The target is antigen TpF1 from Treponema, the genus that includes the syphilis spirochete: MNMCTDGKKYHSTATSAAVGASAPGVPDARAIAAICEQLRQHVADLGVLYIKLHNYHWHIYGIEFKQVHELLEEYYVSVTEAFDTIAERLLQLGAQAPASMAEYLALSGIAEETEKEITIVSALARVKRDFEYLSTRFSQTQVLAAESGDAVTDGIITDILRTLGKAIWMLGATLKA
The starting binder is a minibinder of 63 residues: DEAENRRVIDSLIERYRRVRDDPEDAAQVELNLQIFFLQIDPDSEAGRAFLEFAKENGIEVPR

In silico complex, binder last:
């Protein structure tokens, strides 16, 4: 089933403006292409972040090492789940997912971590910044999905934003001096 | 992009209003609004729109 042609939700008082199509009930191909462009970037960002979280998981140091080591594992497990979900959504929409490290580095807005010895406070602050970046980017995609009537992408993004928001809140509390 | 930021803020506000009777969902959208607000200029049109909304709805302004 080619999900790129299956956008059903467009009804509101601004019914055709966000969808852009003159044929009600059929998603605008440009809107679906725009969603896919964002989802490809999200896959790349999550791919880079997965490795970055492992860098911190291995190389942080400080008195709270064990707890933070375990927390970072929870984070990269969540990241890889989101990564797979978004990549598979791209396939459902009739697009391809970037699937190489070269593509991830070319597309990602998340900078790799190159330090091999980093304090817990510094690592967590950098993780929080990357999660906030992702939250901003996912909120933008959510708008596109909602405007296009792509309820499935909207729902996927909503779930990821819930996970990110909880993590950001927890990190903020942890980093509070 | 200012116009995009305003579109996101307006969309999140609309989503909050749609789910406000479910405390868990409303709290989640409130958090998403707060996170996004921290990433934009508070003096921008989008930033002021959030601040006005937060005041009207008793939502904490982050920072």
């Amino acid at each position: 089933m080619n999900m790129c042609t299956d956008g059903k939700k467009y009804h509101s008082t601004a019914t055709s403006a966000a969808v852009g199509a003159s044929a009600p009930g059929v998603p605008d191909a440009r809107a679906i292409a725009a969603i896919c462009e964002q989802l490809r970037q999200h896959v790349a960002d999550l791919g880079v972040l997965y490795i970055k979280l492992h860098n911190y998981h291995w190389h942080i140091y400080g008195i709270e090492f064990k707890q933070v080591h375990e927390l970072l594992e929870e984070y990269y497990v969540s990241v890889t789940e989101a990564f797979d979900t978004i990549a598979e959504r791209l396939l459902q929409l009739g697009a391809q997912a970037p699937a190489s490290m070269a593509e991830y580095l070319a597309l990602s807005g998340i900078a790799e971590e190159t330090e091999k010895e980093i304090t817990i406070v510094s690592a967590l602050a950098r993780v929080k910044r990357d999660f906030e970046y992702l939250s901003t980017r996912f909120s933008q995609t959510q708008v596109l999905a909602a405007e296009s009537g792509d309820a499935v992408t909207d729902g996927i993004i909503t779930d990821i934003l819930r996970t990110l928001g909880k993590a950001i809140w927890m990190l903020g509390a942890t980093l509070k001096a | 992009d200012e116009a995009e930021n305003r579109r996101v803020i307006d969309s999140l506000i609309e989503r909050y209003r749609r789910v406000r009777d479910d405390p868990e969902d409303a709290a989640q959208v409130e958090l998403n609004l707060q996170i996004f607000f921290l990433q934009i200029d508070p003096d921008s049109e989008a930033g002021r729109a959030f601040l006005e909304f937060a005041k009207e709805n008793g939502i904490e302004v982050p920072r």

We began with the site. The binder laid two helices against helical parts of the target. From helix 1, V8 sat on S139, Q140 and V143 of the target, E4 touched Q140, and R15 rested on Q142 while forming a salt bridge with D154. From helix 2, E24 and D25 paired with the target's R162, Q28 lay against R162, L31 covered G165, I35 met I168, and F36 sat on T136. So the surface was mixed, with greasy spots between charged and polar residues.

Mutations were tried in small sets, each on the best design so far, which I'll call the baseline. All of this is computed: the structures are models, the effects are scores derived from them, and no experiment has confirmed either.

## Design 1: positions 30 and 39

The first design carried E30->A + Q39->S, both on helix 2. E30 had no steady contact with the target, and Q39 only brushed E132 and T136.

The pair seemed, by prediction, to enhance affinity, so it became the new baseline. A30 still touched nothing, and S39 kept just a light contact with T136. The gains came from unchanged neighbors: N32 now reached L161, I35 reached S135, and F36 reached Q140. The contacts don't show how the two mutations brought that about.

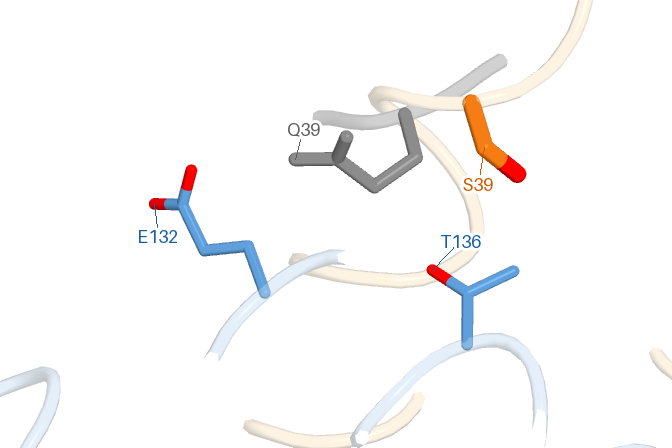
Close-up of Q39->S with target residues E132 and T136; the old side chain is gray, the new one orange and the target blue. Here and below, any dashes link polar atoms that lie close in one sampled model; the text counts only contacts that most of the models share.

## Design 2: positions 11, 15, 25 and 32

Next came S11->D + R15->H + D25->N + N32->Q. In the baseline, S11 touched V143, R15 held Q142 and D154, D25 paired with R162, and N32 lay on L161.

The verdict was strongly destabilizing for binding, as predicted, and the baseline stood. Yet Q32 kept L161 and added hydrogen bonds to S139 and Q142, while N25 still hydrogen-bonded to R162. H15, however, had no steady contact. The lost salt bridge to D154 was probably part of the cost, though four mutations moved together.

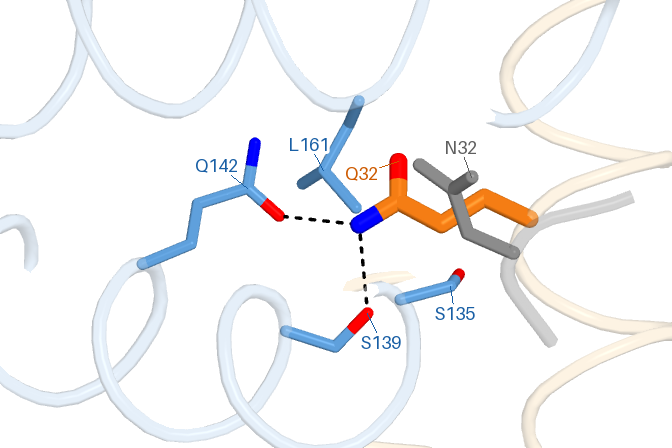
Close-up of N32->Q with target residues S135, S139, Q142 and L161.

## Design 3: positions 15 and 36

This design paired R15->S on helix 1 with F36->Y on helix 2. R15 had its salt bridge with D154, and F36 sat on T136 and Q140.

The variant was predicted to associate with the target far less readily than the baseline, which we kept. Y36 looked comfortable: it held both old contacts, added S139, and hydrogen-bonded to Q140. S15 touched nothing steadily, and N32 and I35 lost their contacts with L161 and S135. Serine is short and uncharged, so it presumably could not replace arginine opposite D154.

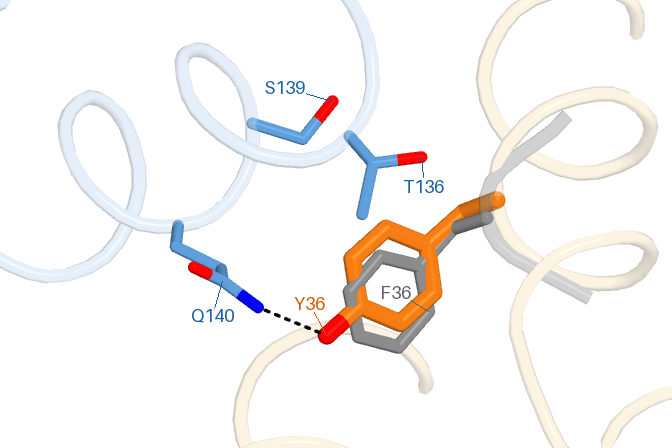
Close-up of F36->Y with target residues T136, S139 and Q140.

## Design 4: positions 15 and 36 again

Here we had R15->A + F36->I, replacing the same two residues: the arginine at Q142 and D154, and the phenylalanine at T136 and Q140.

With both applied, binding was predicted to go down, and by a lot, so the baseline was unchanged. The model gave no trustworthy placement, so new contacts can't be read. Alanine has no charge to offer D154, which may explain part of the drop; the share owed to F36->I is unknown.

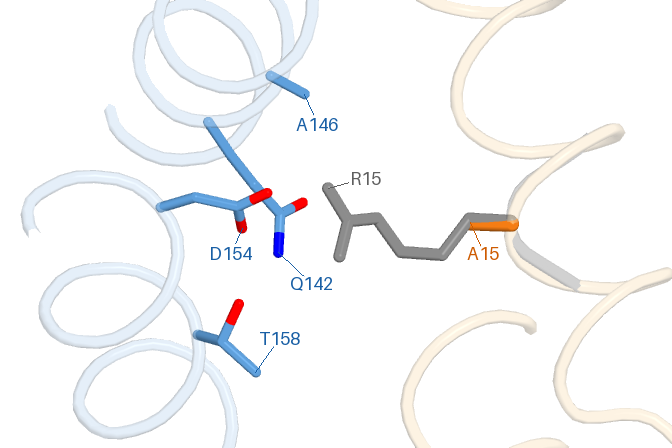
Close-up of R15->A, laid onto the earlier design's pose, with target residues Q142, A146, D154 and T158.

## Design 5: positions 7, 15, 31 and 32

Four mutations came together: R7->K + R15->L on helix 1 and L31->H + N32->L on helix 2. R7 formed a salt bridge with E147, R15 one with D154, L31 covered G165, and N32 lay on L161.

Under this set, predicted binding was much worse, and the baseline remained. The interface was not placed with confidence. Lysine at 7 kept the positive charge, but leucine at 15 gave it up beside D154, a plausible source of trouble that the set cannot isolate.

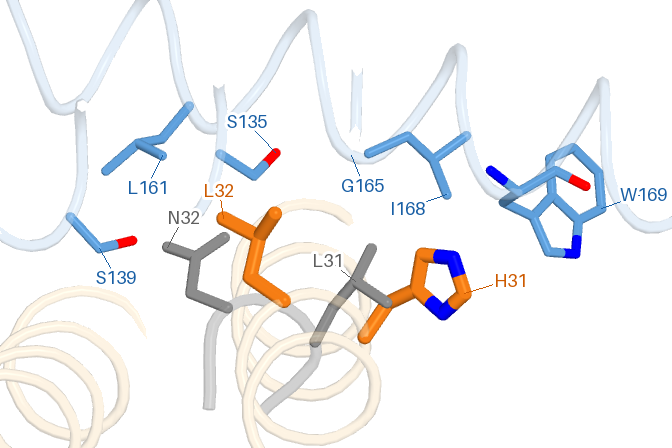
Close-up of N32->L + L31->H with target residues S135, S139, L161, G165, I168 and W169.

## Design 6: positions 7 and 39

The mutations were R7->M on helix 1 and S39->P on helix 2. R7 was paired with E147, while S39 only grazed T136.

Together they seemed to diminish affinity sharply, again a prediction, and the baseline carried on. No reliable pose emerged. Methionine cannot pair with E147, and proline is a poor fit inside most helices; either could have done the damage.

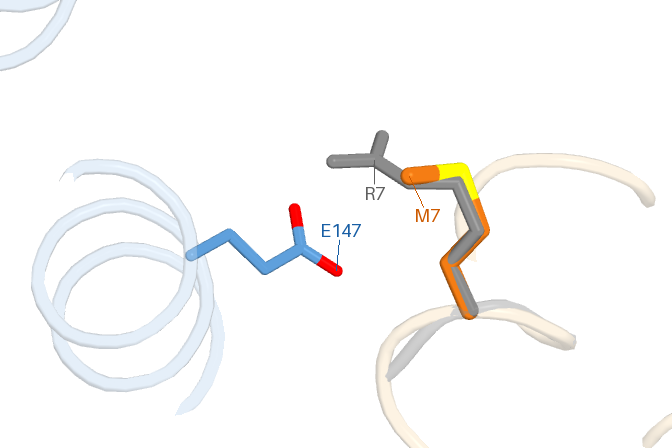
Close-up of R7->M, laid onto the earlier design's pose, with target residue E147.

## Design 7: positions 15 and 32

This one swapped in larger or greasier side chains: R15->W + N32->M. The arginine served Q142 and D154, and the asparagine served L161.

The predicted verdict was heavily destabilizing for binding, so neither change was kept. The model could not settle on an interface. Tryptophan has size but no positive charge, and bulk alone probably did not make up for the lost partner of D154.

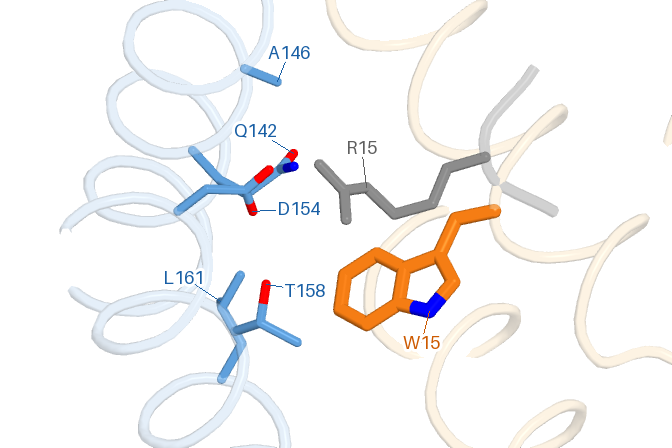
Close-up of R15->W with target residues Q142, A146, D154, T158 and L161.

## Design 8: positions 15 and 36 once more

Now R15->A returned, this time with F36->M. The old contacts were as before: Q142 and D154 for R15, T136 and Q140 for F36.

This variant was predicted to associate much less readily than the baseline, which stayed in place. Its pose was too uncertain to interpret. Methionine is greasy but not aromatic; still, with R15 gone too, the likelier inference rests on the missing charge.

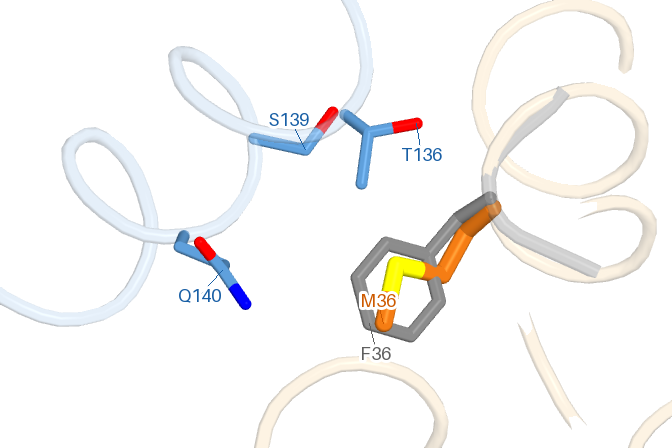
Close-up of F36->M, laid onto the earlier design's pose, with target residues T136, S139 and Q140.

## Design 9: positions 7 and 12

Both mutations sat on helix 1: R7->F + L12->R. R7 held E147 through its salt bridge, and L12 lightly touched S139, Q142 and V143.

Binding was predicted to go down steeply, and the baseline held. There was no dependable model of the new contacts. The pair removed a charge facing E147 and put one near V143, a greasy residue, so both changes plausibly ran against the local chemistry.

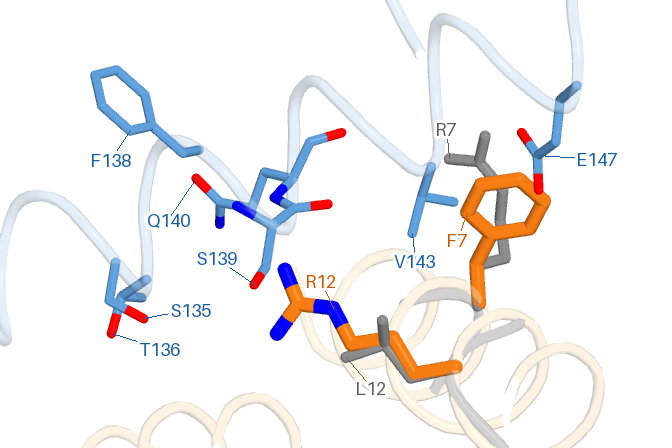
Close-up of L12->R + R7->F, laid onto the earlier design's pose, with target residues S135, T136, F138, S139, Q140, V143 and E147.

## Design 10: positions 15 and 28

This design combined R15->Q with Q28->E. R15 had its usual partners, and Q28 lay on R162 while its side chain hydrogen-bonded to the backbone of L161.

Under these mutations, predicted binding was far worse, and the baseline was retained. On paper, E28 could have attracted the positive R162, but the model did not place it confidently. Glutamine at 15 is polar without being charged, so it could not restore the salt bridge to D154, which may have mattered more.

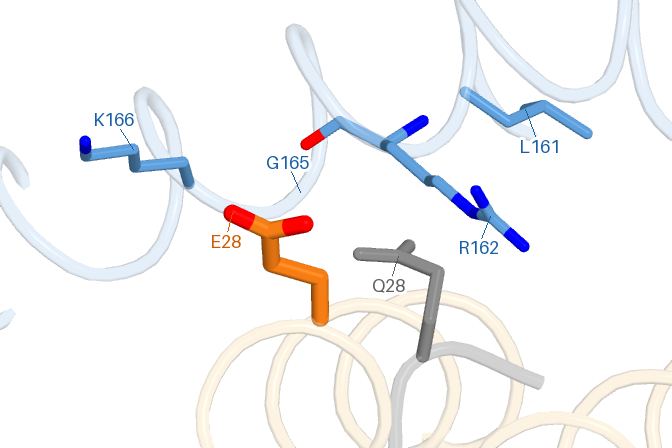
Close-up of Q28->E with target residues L161, R162, G165 and K166.

## Design 11: positions 7 and 15

Two helix 1 arginines were replaced at once: R7->F + R15->F. One paired with E147 on the target, the other with D154.

The double mutation seemed, in the prediction, to diminish affinity greatly, and the baseline was untouched. No clear pose was available. The simplest inference is that two acidic target residues lost their positive partners, with nothing in phenylalanine to replace the charge.

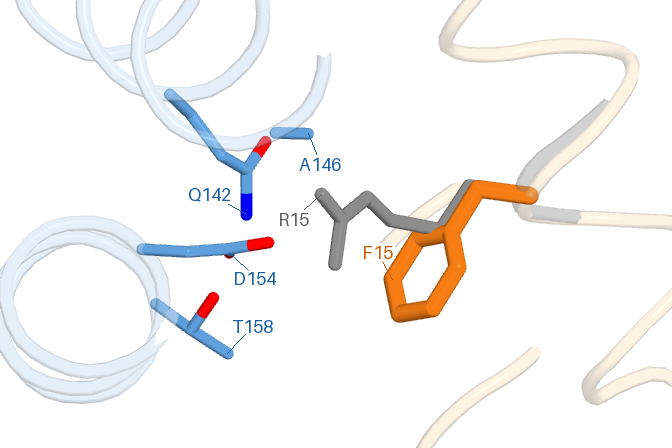
Close-up of R15->F, laid onto the earlier design's pose, with target residues Q142, A146, D154 and T158.

## Design 12: positions 7 and 36

Next was R7->A + F36->L. R7 was bonded to E147, and F36 sat on T136 and Q140.

The predicted verdict was strongly destabilizing for binding; the baseline survived. The new contacts could not be resolved. This time R15 was intact, so its loss was not to blame. Alanine's missing charge at E147 is a reasonable suspect, but leucine at 36 may have contributed.

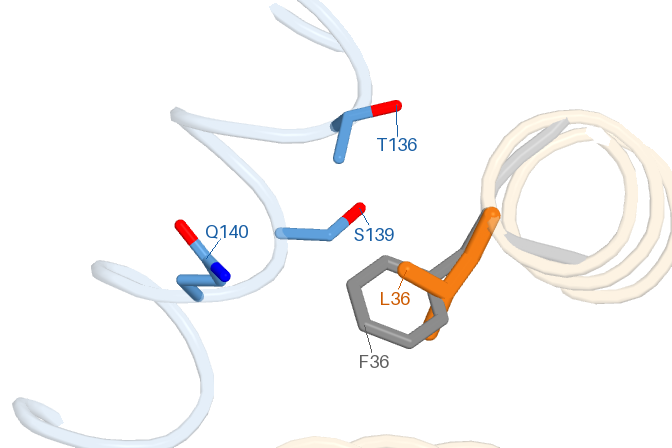
Close-up of F36->L, laid onto the earlier design's pose, with target residues T136, S139 and Q140.

## Design 13: positions 12 and 28

The mutations were L12->V + Q28->H. L12 made light contact with S139, Q142 and V143; Q28 touched R162 and hydrogen-bonded to L161's backbone.

The variant was predicted to associate less readily than the baseline, a plain loss rather than a large one, and it was not adopted. H28 kept R162 but not the hydrogen bond, and V12 had no steady contact. E4 regained Q140, while S11, I35 and F36 each lost a contact. Valine is smaller than leucine, which might account for the lost touch at 12.

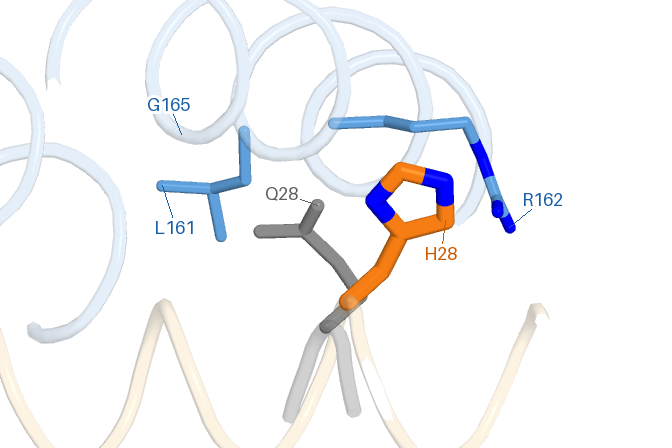
Close-up of Q28->H with target residues L161, R162 and G165.

## Design 14: positions 4 and 32

Here E4->F on helix 1 joined N32->H on helix 2. E4 had no steady contact in the baseline, and N32 lay on L161.

With both applied, binding was predicted to go up, and this design became the new baseline. F4 now covered Q140, V143 and L144. H32 kept L161, added L164, and hydrogen-bonded to S135 and to the backbone of L161. L31 also reached I168, although Q28 lost its hydrogen bond. A greasy ring beside V143 and L144 likely helped, but the pair can't be separated.

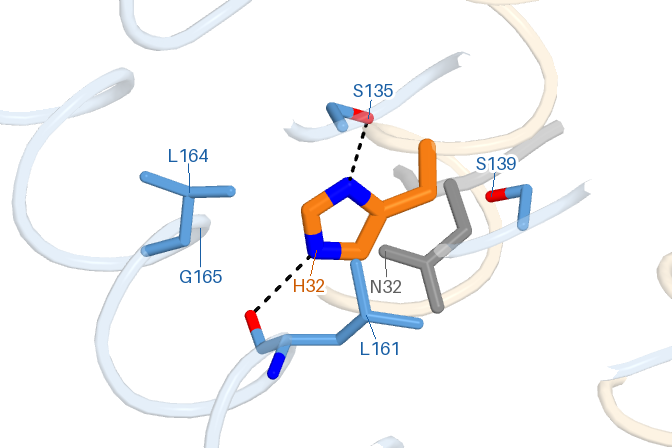
Close-up of N32->H with target residues S135, S139, L161, L164 and G165.

## Design 15: positions 4 and 35

This design tested F4->V + I35->N. F4 had just gained Q140, V143 and L144, and I35 touched E132, S135 and I168.

Predicted binding was much worse, so the baseline stayed. The model offered no firm contacts. Asparagine is polar where isoleucine had met I168, and valine is smaller than phenylalanine; less greasy contact is a fair guess for the loss.

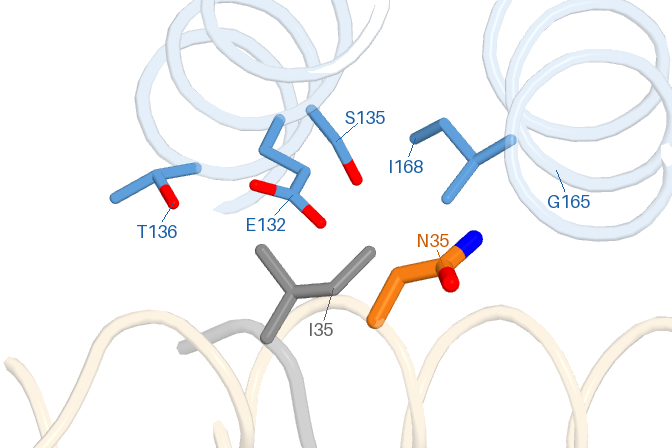
Close-up of I35->N with target residues E132, S135, T136, G165 and I168.

## Design 16: positions 4, 8, 11 and 32

Four mutations went in: F4->K + V8->I + S11->T on helix 1 and H32->F on helix 2. F4 and V8 covered the area around Q140 and V143, S11 touched V143, and H32 had its hydrogen bonds to S135 and L161's backbone.

The set seemed to diminish affinity severely, by prediction, and the baseline remained. No pose could be trusted. Phenylalanine cannot make the side-chain hydrogen bonds that histidine did, one possible reason among four changes.

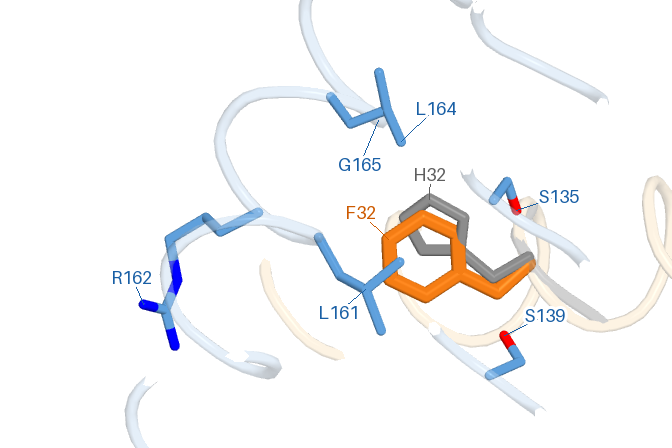
Close-up of H32->F, laid onto the earlier design's pose, with target residues S135, S139, L161, R162, L164 and G165.

## Design 17: positions 8, 12, 31 and 32

This set was V8->L + L12->F + L31->R + H32->F. V8 sat on S139, Q140 and V143, L12 grazed S139, L31 covered G165 and I168, and H32 was bonded as before.

The verdict was again a prediction: highly destabilizing for binding. The baseline did not move. The interface was left undefined. Arginine at 31 would bring charge to the place where leucine met I168, probably a poor trade, though its effect was not isolated.

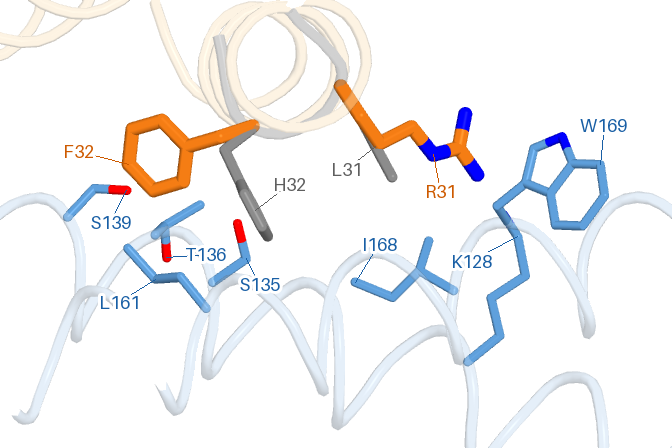
Close-up of H32->F + L31->R, laid onto the earlier design's pose, with target residues K128, S135, T136, S139, L161, I168 and W169.

## Design 18: positions 7 and 25

Here two charges were neutralized: R7->Q + D25->N. R7 paired with E147; D25, in this baseline, made only slight contact with R162.

The variant was predicted to associate far less readily than the baseline, which we kept. Its contacts stayed unclear. Glutamine resembles arginine in polarity but not in charge, so losing the salt bridge to E147 is the more likely cost.

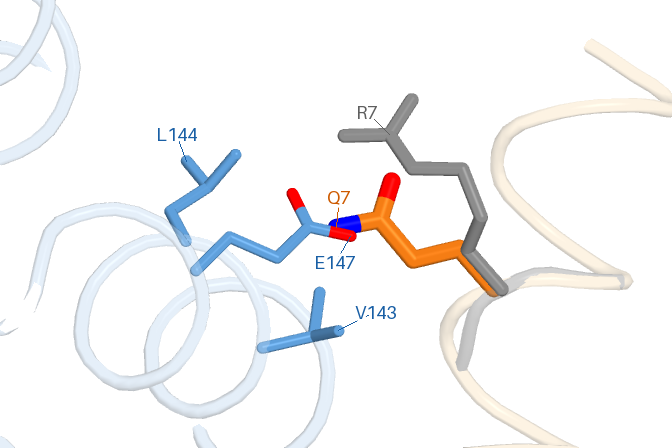
Close-up of R7->Q, laid onto the earlier design's pose, with target residues V143, L144 and E147.

## Design 19: positions 27, 28, 36 and 38

This design changed helix 2 alone: A27->R + Q28->Y + F36->Y + L38->K. A27 and L38 had no steady contacts, Q28 lay on G165, and F36 on T136 and Q140.

Binding was predicted to go up, and the design became the baseline. R27 reached W169, and Y28 covered G165, K166 and W169. Y36 kept its contacts and hydrogen-bonded to Q140, K38 grazed E132, and L31 gained W169. New contact with the large aromatic W169 probably helped, but credit belongs to the set.

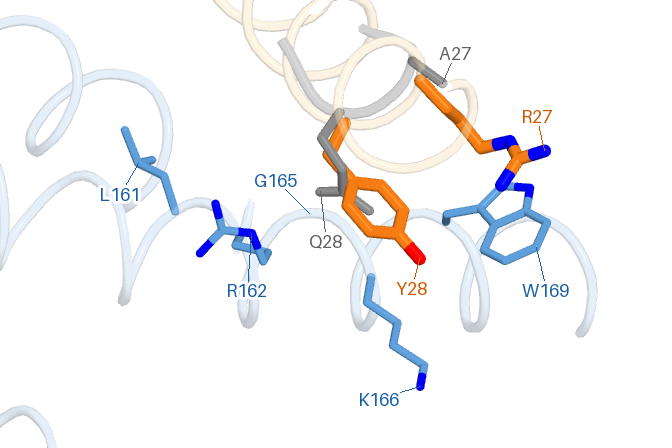
Close-up of Q28->Y + A27->R with target residues L161, R162, G165, K166 and W169.

That last design was the best overall, predicted to be far better than the start, with a confidently modelled interface: DEAFNRRVIDSLIERYRRVRDDPEDARYVALHLQIYFKSIDPDSEAGRAFLEFAKENGIEVPR

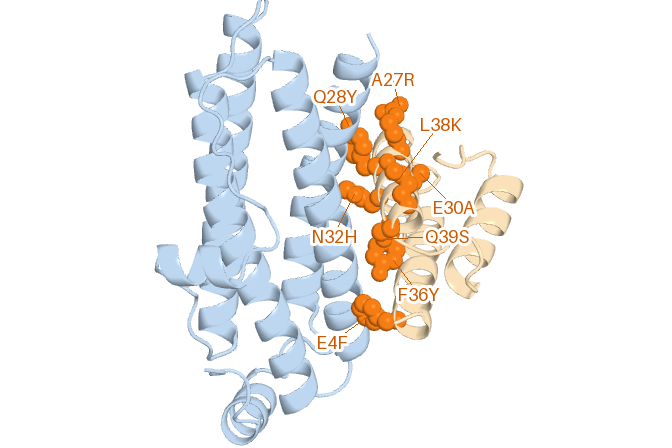
The whole final complex, with the target pale blue, the binder pale orange, and the side chains that differ from the start as orange spheres.

## What this target wants from a binder

The predictions favor positive charge at 7 and 15, facing E147 and D154. Every design that replaced R15 did much worse, whether with a small, greasy, aromatic or polar residue, and so did every design that changed R7. Even R7->K failed, though in a set that also lost R15. None of these changes was tested alone, so the pattern is strong but not proof.

Position 4 appears to suit a large greasy ring against Q140 and L144; valine and lysine both came in losing sets. Nearby, V8 is best left alone, since both replacements lost in company. On helix 2, leucine at 31 and isoleucine at 35 serve the greasy stretch around I168, and polar or charged substitutes there accompanied large losses.

Position 32 favored histidine, which can touch L161 and L164 while hydrogen bonding; the greasy replacements all sat in losing sets. Position 36 favored an aromatic, with tyrosine adding a hydrogen bond to Q140. Tyrosine did appear in one losing design, but R15 was missing there. At 27 and 28, arginine and tyrosine gave the binder a hold on W169, and D25 is worth keeping opposite R162.

What to avoid, then, is trading away the charges facing E147 and D154, placing charge or polarity against the greasy patches, and putting proline at 39. These remain the model's preferences, and the sets leave many individual effects open.